The target is a DUF2835 domain-containing protein from Verrucomicrobiota.

Target sequence: MPDLILELHLTPDQMLGYYRGAVRTIVARATNGQTVQFPASVLQRHVTADGVHGRFRMEFDASHKFVRLEQLPG

Starting nanobody, numbered sequentially along the chain: QVQLVESGGGSVQAGGSLRLSCAASGQISSLIVVGWFRQAPGKEREGVAALIPSNGIPYYADSVKGRFTVSLDNAKNTVYLQMNSLKPEDTALYYCAAADGVIVFFLNPDEYDYWGQGTQVTVSA

Predicted starting complex, target first:
């Protein structure tokens, strides 16, 4: 599975739902048009007071398993 | 841009069934989620059901689980809401909605981008 690029703009309230157990999975469209579904915990290292905002690279290994989410410049 | 048109509303007695349809002007398969919402007079709009077109996985409000079924017909570019065992409490204006981009709370109307005009469902005792 190739790397996917995500443009994310999530509010603090959307991320608060993760911490309270109400939200476990996020569905988003990658820039290549694919729909991706991933655990909200993937975003935890990127949460700020304003939520999660930016462009991200989602990386997968040769077995198509999630490896990491890296925030991109810009 | 996606335009959504609901149909299939009407009046039934409690215990009856109705099937709502949501026809889309664009490809439903290109949307990340399609949802059904309802609003009774004097109440806030609430989520009823949602479906992820890419994998067909549905989500339901607790109040409708086991009674309502959401489904997708890609060939007709239409999402359906089958409503069985209807109760007077189900009386509301029902909306089809869709999101493009990202969704976290599948039943939260504030996360949806495109909205239909609604179809009325009335359930009499």
């Amino acid at each position: 599975m190739p790397d996917l690029i995500l443009e994310l703009h999530l509010t603090p309230d959307q991320m608060l739902g993760y911490y309270r157990g109400a939200v476990r999975t996020i569905v988003a469209r990658a820039t290549n048009g694919q729909t991706v579904q991933f655990p909200a915990s993937v975003l935890q290292r990127h949460v700020t007071a304003d939520g999660v905002h930016g462009r991200f690279r989602m990386e997968f290994d040769a077995s198509h398993k999630f490896v990491r989410l890296e925030q991109l410049p810009g | 841009q996606v335009q959504l048109v609901e149909s299939g509303g009407g009046s039934v007695q409690a215990g009856g069934s109705l099937r709502l349809s949501c026809a889309a002007s664009g490809q439903i398969s290109s949307l990340i989620v399609v949802g059904w919402f309802r609003q009774a007079p004097g109440k806030e709009r609430e989520g009823v059901a949602a479906l992820i077109p890419s994998n067909g996985i549905p989500y339901y409000a607790d109040s409708v689980k086991g009674r309502f079924t959401v489904s997708l017909d890609n060939a007709k570019n239409t999402v359906y809401l089958q409503m069985n065992s209807l109760k007077p409490e189900d009386t509301a204006l029902y909306y089809c909605a869709a999101a493009d981009g990202v969704i976290v709370f599948f039943l939260n109307p504030d996360e949806y981008d495109y909205w239909g005009q609604g179809t009325q469902v009335t359930v009499s005792a």

All structures and binding outcomes here are computed predictions, and none comes from an assay.

## Design 1: I52V

Problem: Say whether I52V, in the binder's CDR2, is predicted to hurt or help binding.

Solution: Neither. Isoleucine only grazes target V27, and the smaller valine packs against it. Both are branched and hydrophobic, which may make them interchangeable here. The starting design remains the current lead.

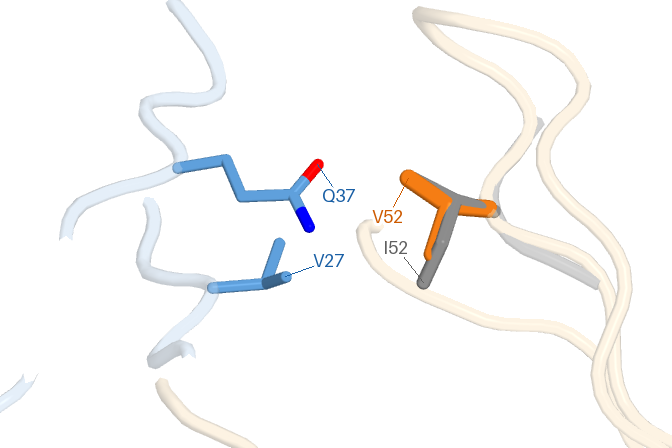
I52V near target V27 and Q37, with the old side chain gray, the new one orange and target residues blue. Here and below, any dashes link polar atoms that lie close in one sampled model; a bond that most other predictions lack is treated as absent in the text.

## Design 2: V104E

Problem: Does V104E, in CDR3, improve predicted complementarity with the target?

Solution: No, predicted binding worsens. Valine rests against target Q14, V23 and I26, while the glutamate variant has no reliable pose. A charge is probably costly on this largely nonpolar patch.

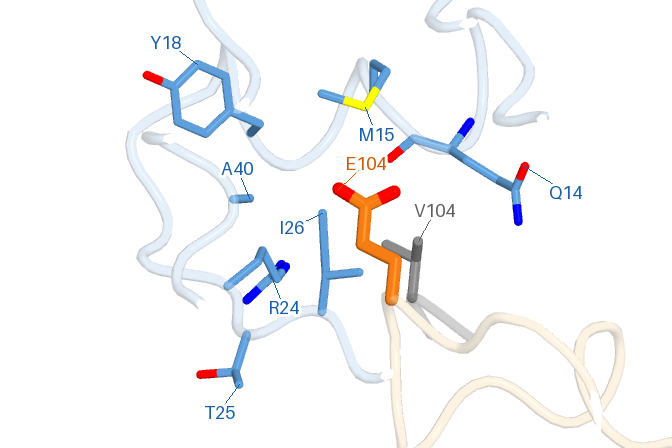
V104E with target Q14, T25, I26 and nearby residues.

## Design 3: Y59S

Problem: What does Y59S, in CDR2, do to predicted binding?

Solution: It weakens it. Tyrosine hydrogen-bonds to target Q37. Serine keeps a hydroxyl but is probably too short to reach, though this variant's placement is uncertain.

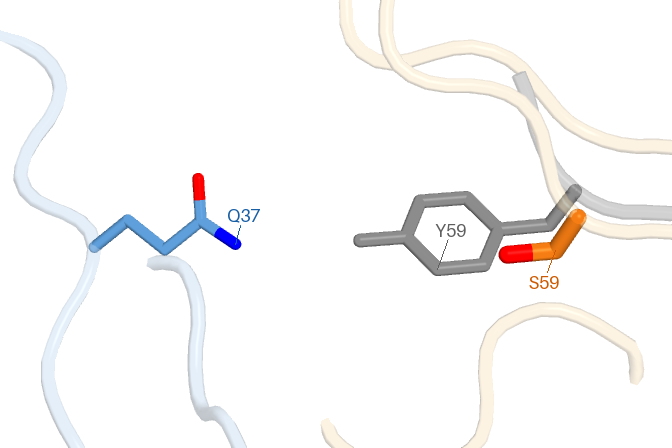
Y59S beside target Q37.

## Design 4: V104Q

Problem: Say whether V104Q, in CDR3, should hurt or help binding.

Solution: It hurts, in the prediction, and leaves the pose in doubt. Glutamine is neutral, so charge alone cannot explain the glutamate result. A long, polar side chain seems a poor substitute for valine against target V23 and I26.

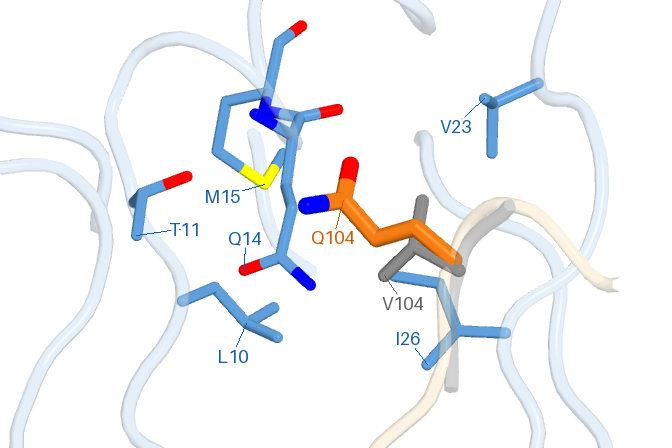
V104Q laid onto the earlier design's pose, near target Q14, V23 and I26.

## Design 5: V104D

Problem: Does V104D give CDR3 a better modelled fit to the target?

Solution: No, predicted binding worsens, again without a dependable pose. Aspartate is closer to valine in size, which suggests that shortening a polar side chain cannot replace hydrophobic contact with target V23 and I26.

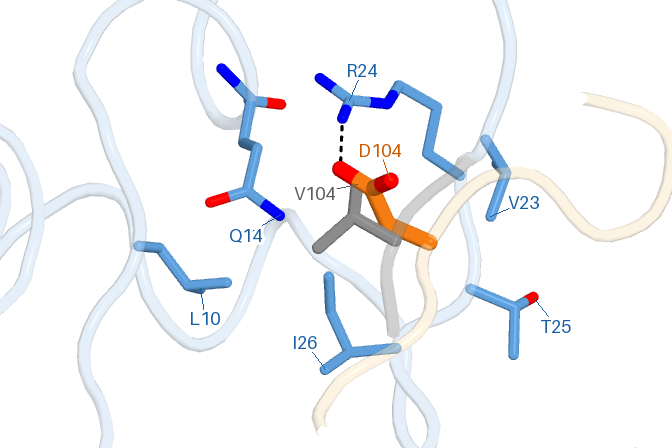
V104D among target L10, Q14, V23 and I26.

## Design 6: F106A

Problem: What is F106A, in CDR3, expected to do to binding?

Solution: It weakens predicted binding. The phenylalanine ring lies against target V27. Alanine offers much less nonpolar surface, a plausible cost, although its contacts cannot be established.

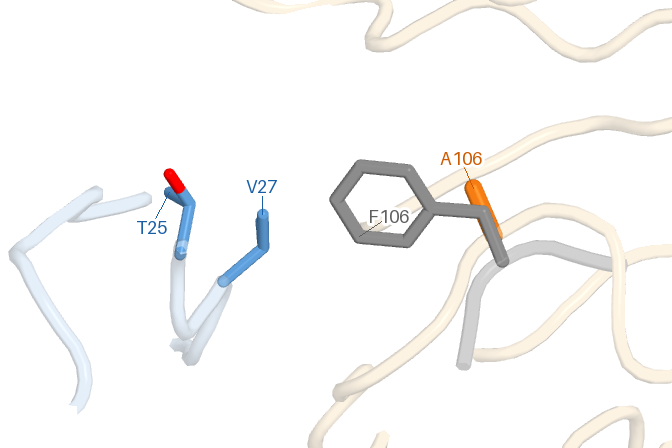
F106A near target T25 and V27.

## Design 7: I32F

Problem: Say whether I32F, in CDR1, hurts or helps computed binding.

Solution: It hurts. Isoleucine fits against target V27, A28, R29 and T35, whereas the phenylalanine variant cannot be placed with confidence. The ring is hydrophobic too, but may be too bulky for this site.

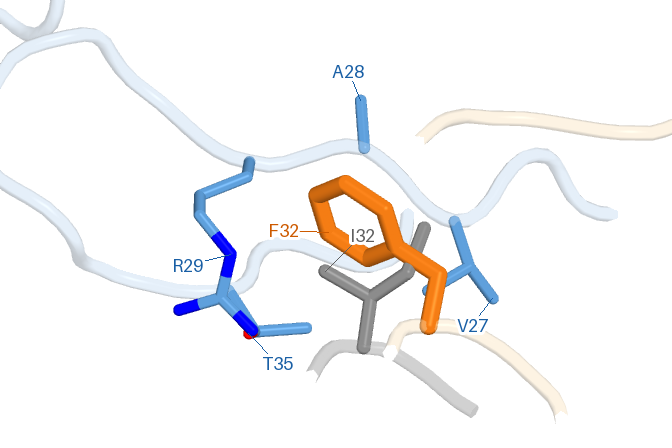
I32F with target V27, A28, R29 and T35.

## Design 8: I103L

Problem: Does I103L, in CDR3, improve complementarity in the model?

Solution: No, predicted binding worsens and the pose becomes uncertain. I103 packs against target V27 and pairs with it backbone to backbone. Isoleucine branches next to the backbone and favors an extended strand, so it may support that pairing better than leucine.

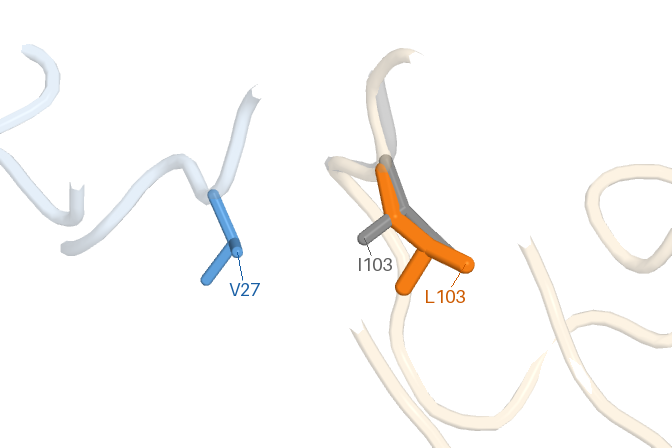
I103L beside target V27.

## Design 9: Y59L

Problem: What does Y59L, in CDR2, do to computed binding?

Solution: It weakens it, and no trustworthy pose emerges. Leucine's side chain cannot hydrogen-bond to target Q37. Taken with serine, this suggests that the position needs both reach and a polar tip. The starting design is still the current lead.

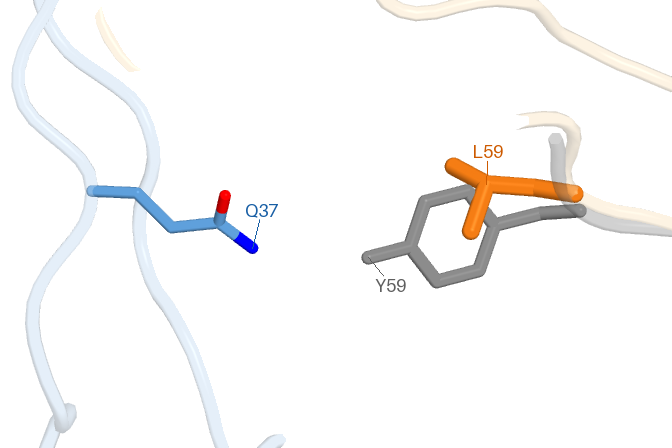
Y59L laid onto the earlier design's pose, beside target Q37.

## Design 10: F106I

Problem: Say whether F106I, in CDR3, is expected to hurt or help binding.

Solution: It helps greatly in the prediction. Phenylalanine touches target V27, yet isoleucine has no lasting target contact, and the gains lie elsewhere. Binder E46 forms a salt bridge with target R20, binder V104 pairs with the backbone of target T25, and binder F105 trades target Q14 for Y19. Binder S54 loses its packing on target T35.

Since alanine fares worse, removing the ring is not enough. A branched hydrophobic residue may help the loop settle differently. This design becomes the current lead.

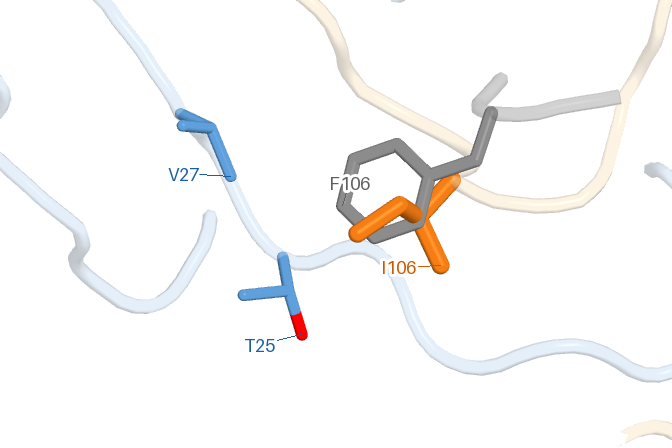
F106I near target T25 and V27.

## Design 11: A99V

Problem: Does adding A99V, in CDR3, improve predicted complementarity?

Solution: Yes, predicted binding improves. Neither alanine nor valine holds a steady contact with the target. However, binder V33 and I103 gain packing on target V27, and binder E111 on target Q14. Valine may brace the loops from within. The current lead now carries F106I and A99V.

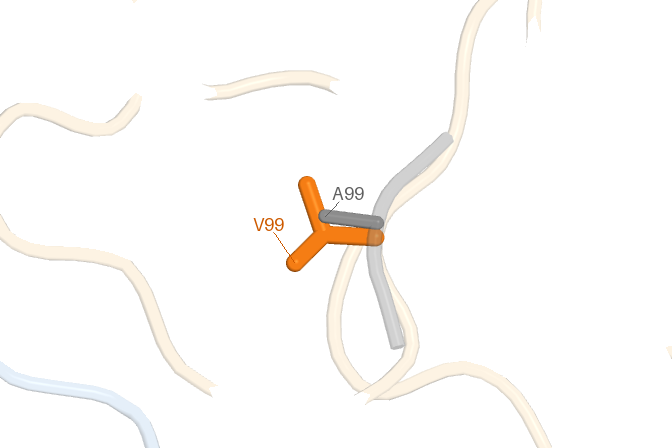
A99V, with no target residue close enough to be drawn.

## Design 12: D100Q

Problem: What does D100Q, in CDR3, do to modelled binding?

Solution: Nothing notable; predicted binding holds steady. In the current lead, D100 has a backbone hydrogen bond with target R29, while glutamine only brushes that residue. Neither this bond nor the negative charge appears essential. The mutation is not kept.

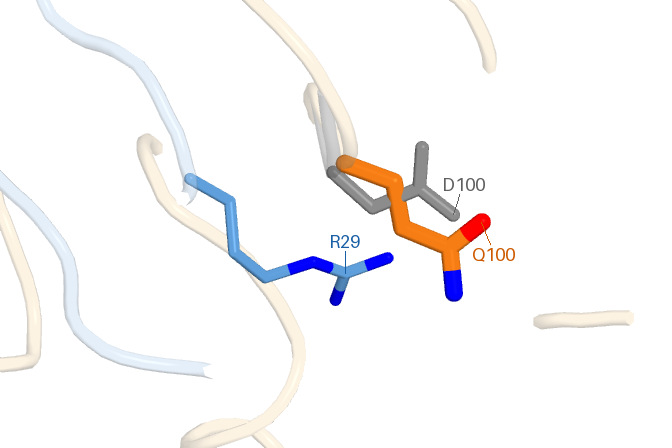
D100Q beside target R29.

## Design 13: V99R

Problem: Say whether V99R, at the start of CDR3, hurts or helps predicted binding.

Solution: It hurts. Where valine has no steady target contact, arginine just reaches target Q14, and binder F105 gains target G17. But binder I32 and V33 lose packing on target T35 and V27, respectively, and binder G101 loses its backbone bond to target R29. The long, charged side chain probably disturbs loops that valine supports.

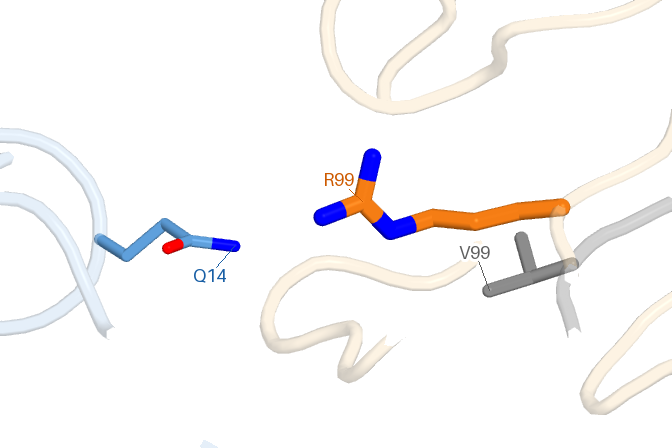
V99R near target Q14.

## Design 14: F105Y

Problem: Does F105Y, in CDR3, improve the computed fit at the interface?

Solution: No, predicted binding worsens sharply. Phenylalanine packs against target Y19, A22 and R24. Tyrosine keeps these, adds target Q14 and G17, and hydrogen-bonds to R24 and the G17 backbone. These extra contacts do not explain the decline, though partly burying a hydroxyl may cost more than its bonds repay.

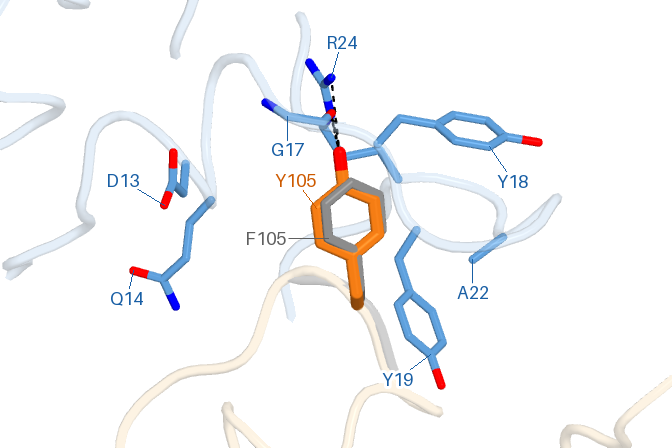
F105Y among target Q14, G17, Y19, A22 and R24.

## Design 15: I52Y

Problem: What is I52Y, in CDR2, predicted to do to binding?

Solution: It weakens it greatly. In the current lead, isoleucine touches target V27 and Q37, but tyrosine keeps only V27. Binder Y59 also loses its hydrogen bond to target Q37, while binder V33 and V104 lose packing on target V27 and L10, respectively. A site that tolerates valine seems crowded by a ring.

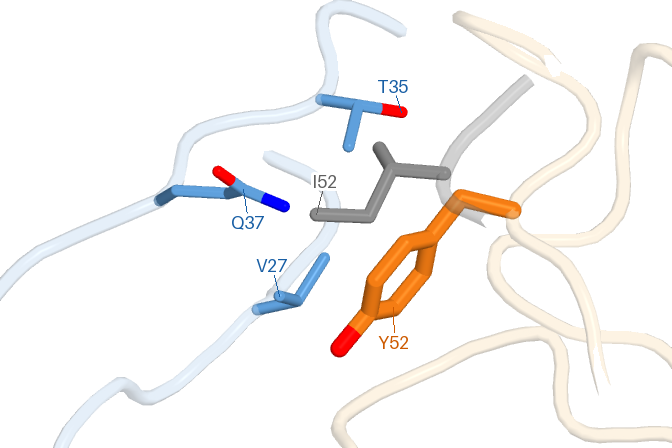
I52Y with target V27, T35 and Q37.

## Design 16: I32G

Problem: Say whether I32G, in CDR1, hurts or helps modelled binding.

Solution: It hurts badly, leaving no credible pose. Glycine has no side chain to cover target V27, A28, R29 and T35, and may also loosen the loop. With phenylalanine also worse, a medium-sized hydrophobic residue appears to fit best.

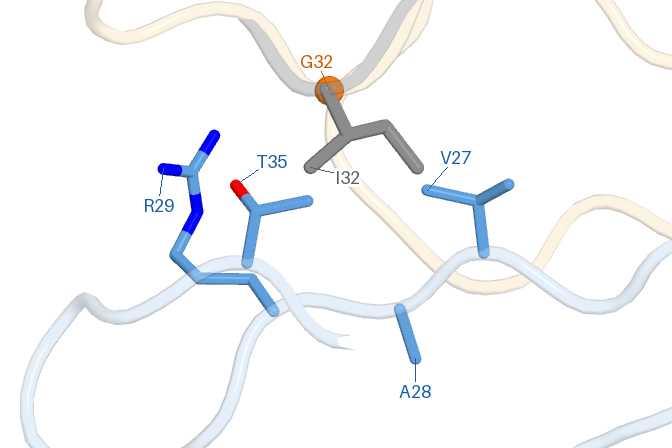
I32G laid onto the earlier design's pose, near target V27, A28, R29 and T35.

## Design 17: V104Y

Problem: Does V104Y, in CDR3, improve predicted complementarity?

Solution: No, predicted binding worsens greatly, and the pose is unresolved. Valine now nestles among target L10, Q14, R24 and I26 and pairs with the T25 backbone. Tyrosine is probably too large. Together, the substitutions here point to a need for a small, nonpolar side chain.

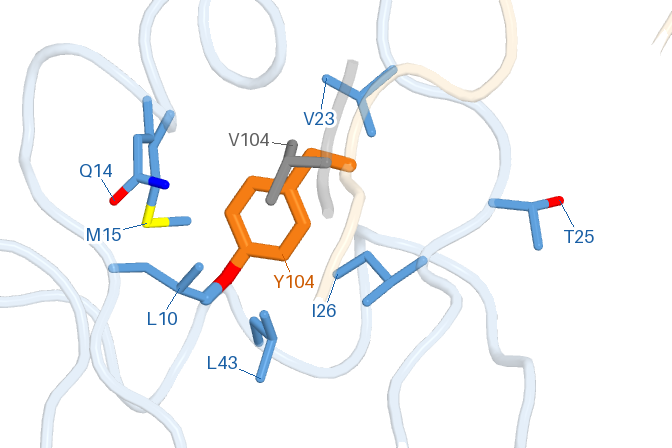
V104Y among target L10, Q14, T25 and I26.

## Design 18: S54D

Problem: What does S54D, in CDR2, do to expected binding?

Solution: It weakens predicted binding. Serine skims target T35, and aspartate packs against it. Binder L31 gains a backbone hydrogen bond with target R29, and binder P109 meets target Y19. However, binder D100 loses its bond to R29, and binder V104 and E111 lose packing on target L10 and Q14, respectively. The local gain may come at the expense of CDR3's fit, and the mutation is not kept.

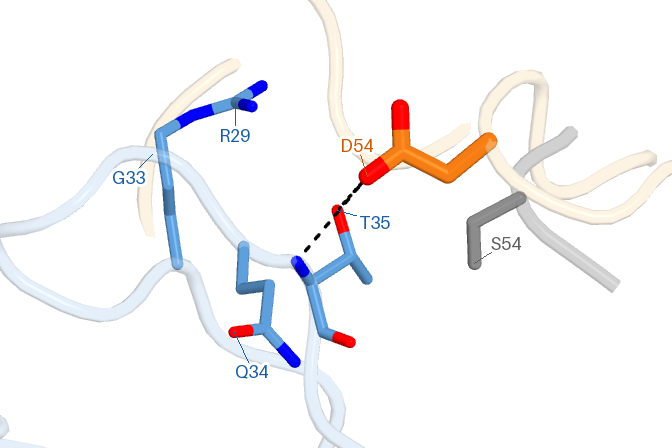
S54D near target R29 and T35.

## What the predictions favor

The best design is design 11, carrying F106I and A99V. It has a confidently modelled interface and is predicted to bind far better than the starting nanobody.

Final sequence: QVQLVESGGGSVQAGGSLRLSCAASGQISSLIVVGWFRQAPGKEREGVAALIPSNGIPYYADSVKGRFTVSLDNAKNTVYLQMNSLKPEDTALYYCAAVDGVIVFILNPDEYDYWGQGTQVTVSA

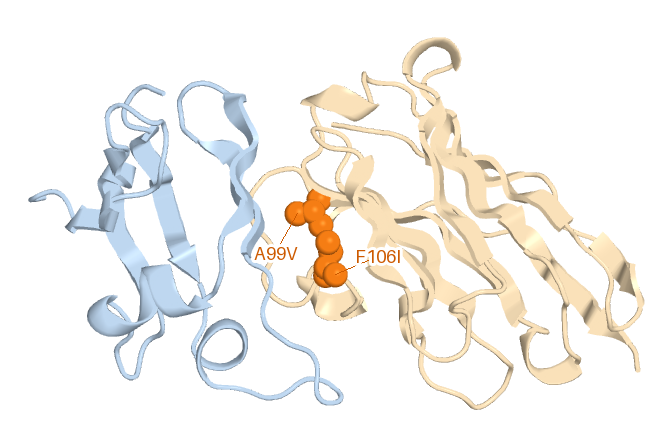
The whole final complex, with the target pale blue, the binder pale orange and side chains that differ from the start as orange spheres.

The predictions favor a CDR3 that runs along the target's strand, with binder G101, I103 and V104 pairing backbone to backbone with target R29, V27 and T25. The preferred side chains are isoleucine at 103, small nonpolar valine at 104 against target L10 and I26, and phenylalanine at 105 against target Y19, A22 and R24.

Around target V27, branched aliphatic residues fit best: isoleucine at binder position 32, and isoleucine or valine at 52. Binder Y59 supplies a long, hydroxyl-tipped side chain for target Q37. Binder V99 and I106 seem to help indirectly by shaping CDR3, while position 100 tolerates the loss of its charge.

The predictions disfavor rings at binder positions 32, 52 and 104, polar or charged residues at 104, and an added hydroxyl at 105. They also argue against glycine at 32, aspartate at 54, serine or leucine at 59, arginine at 99, leucine at 103 and alanine at 106.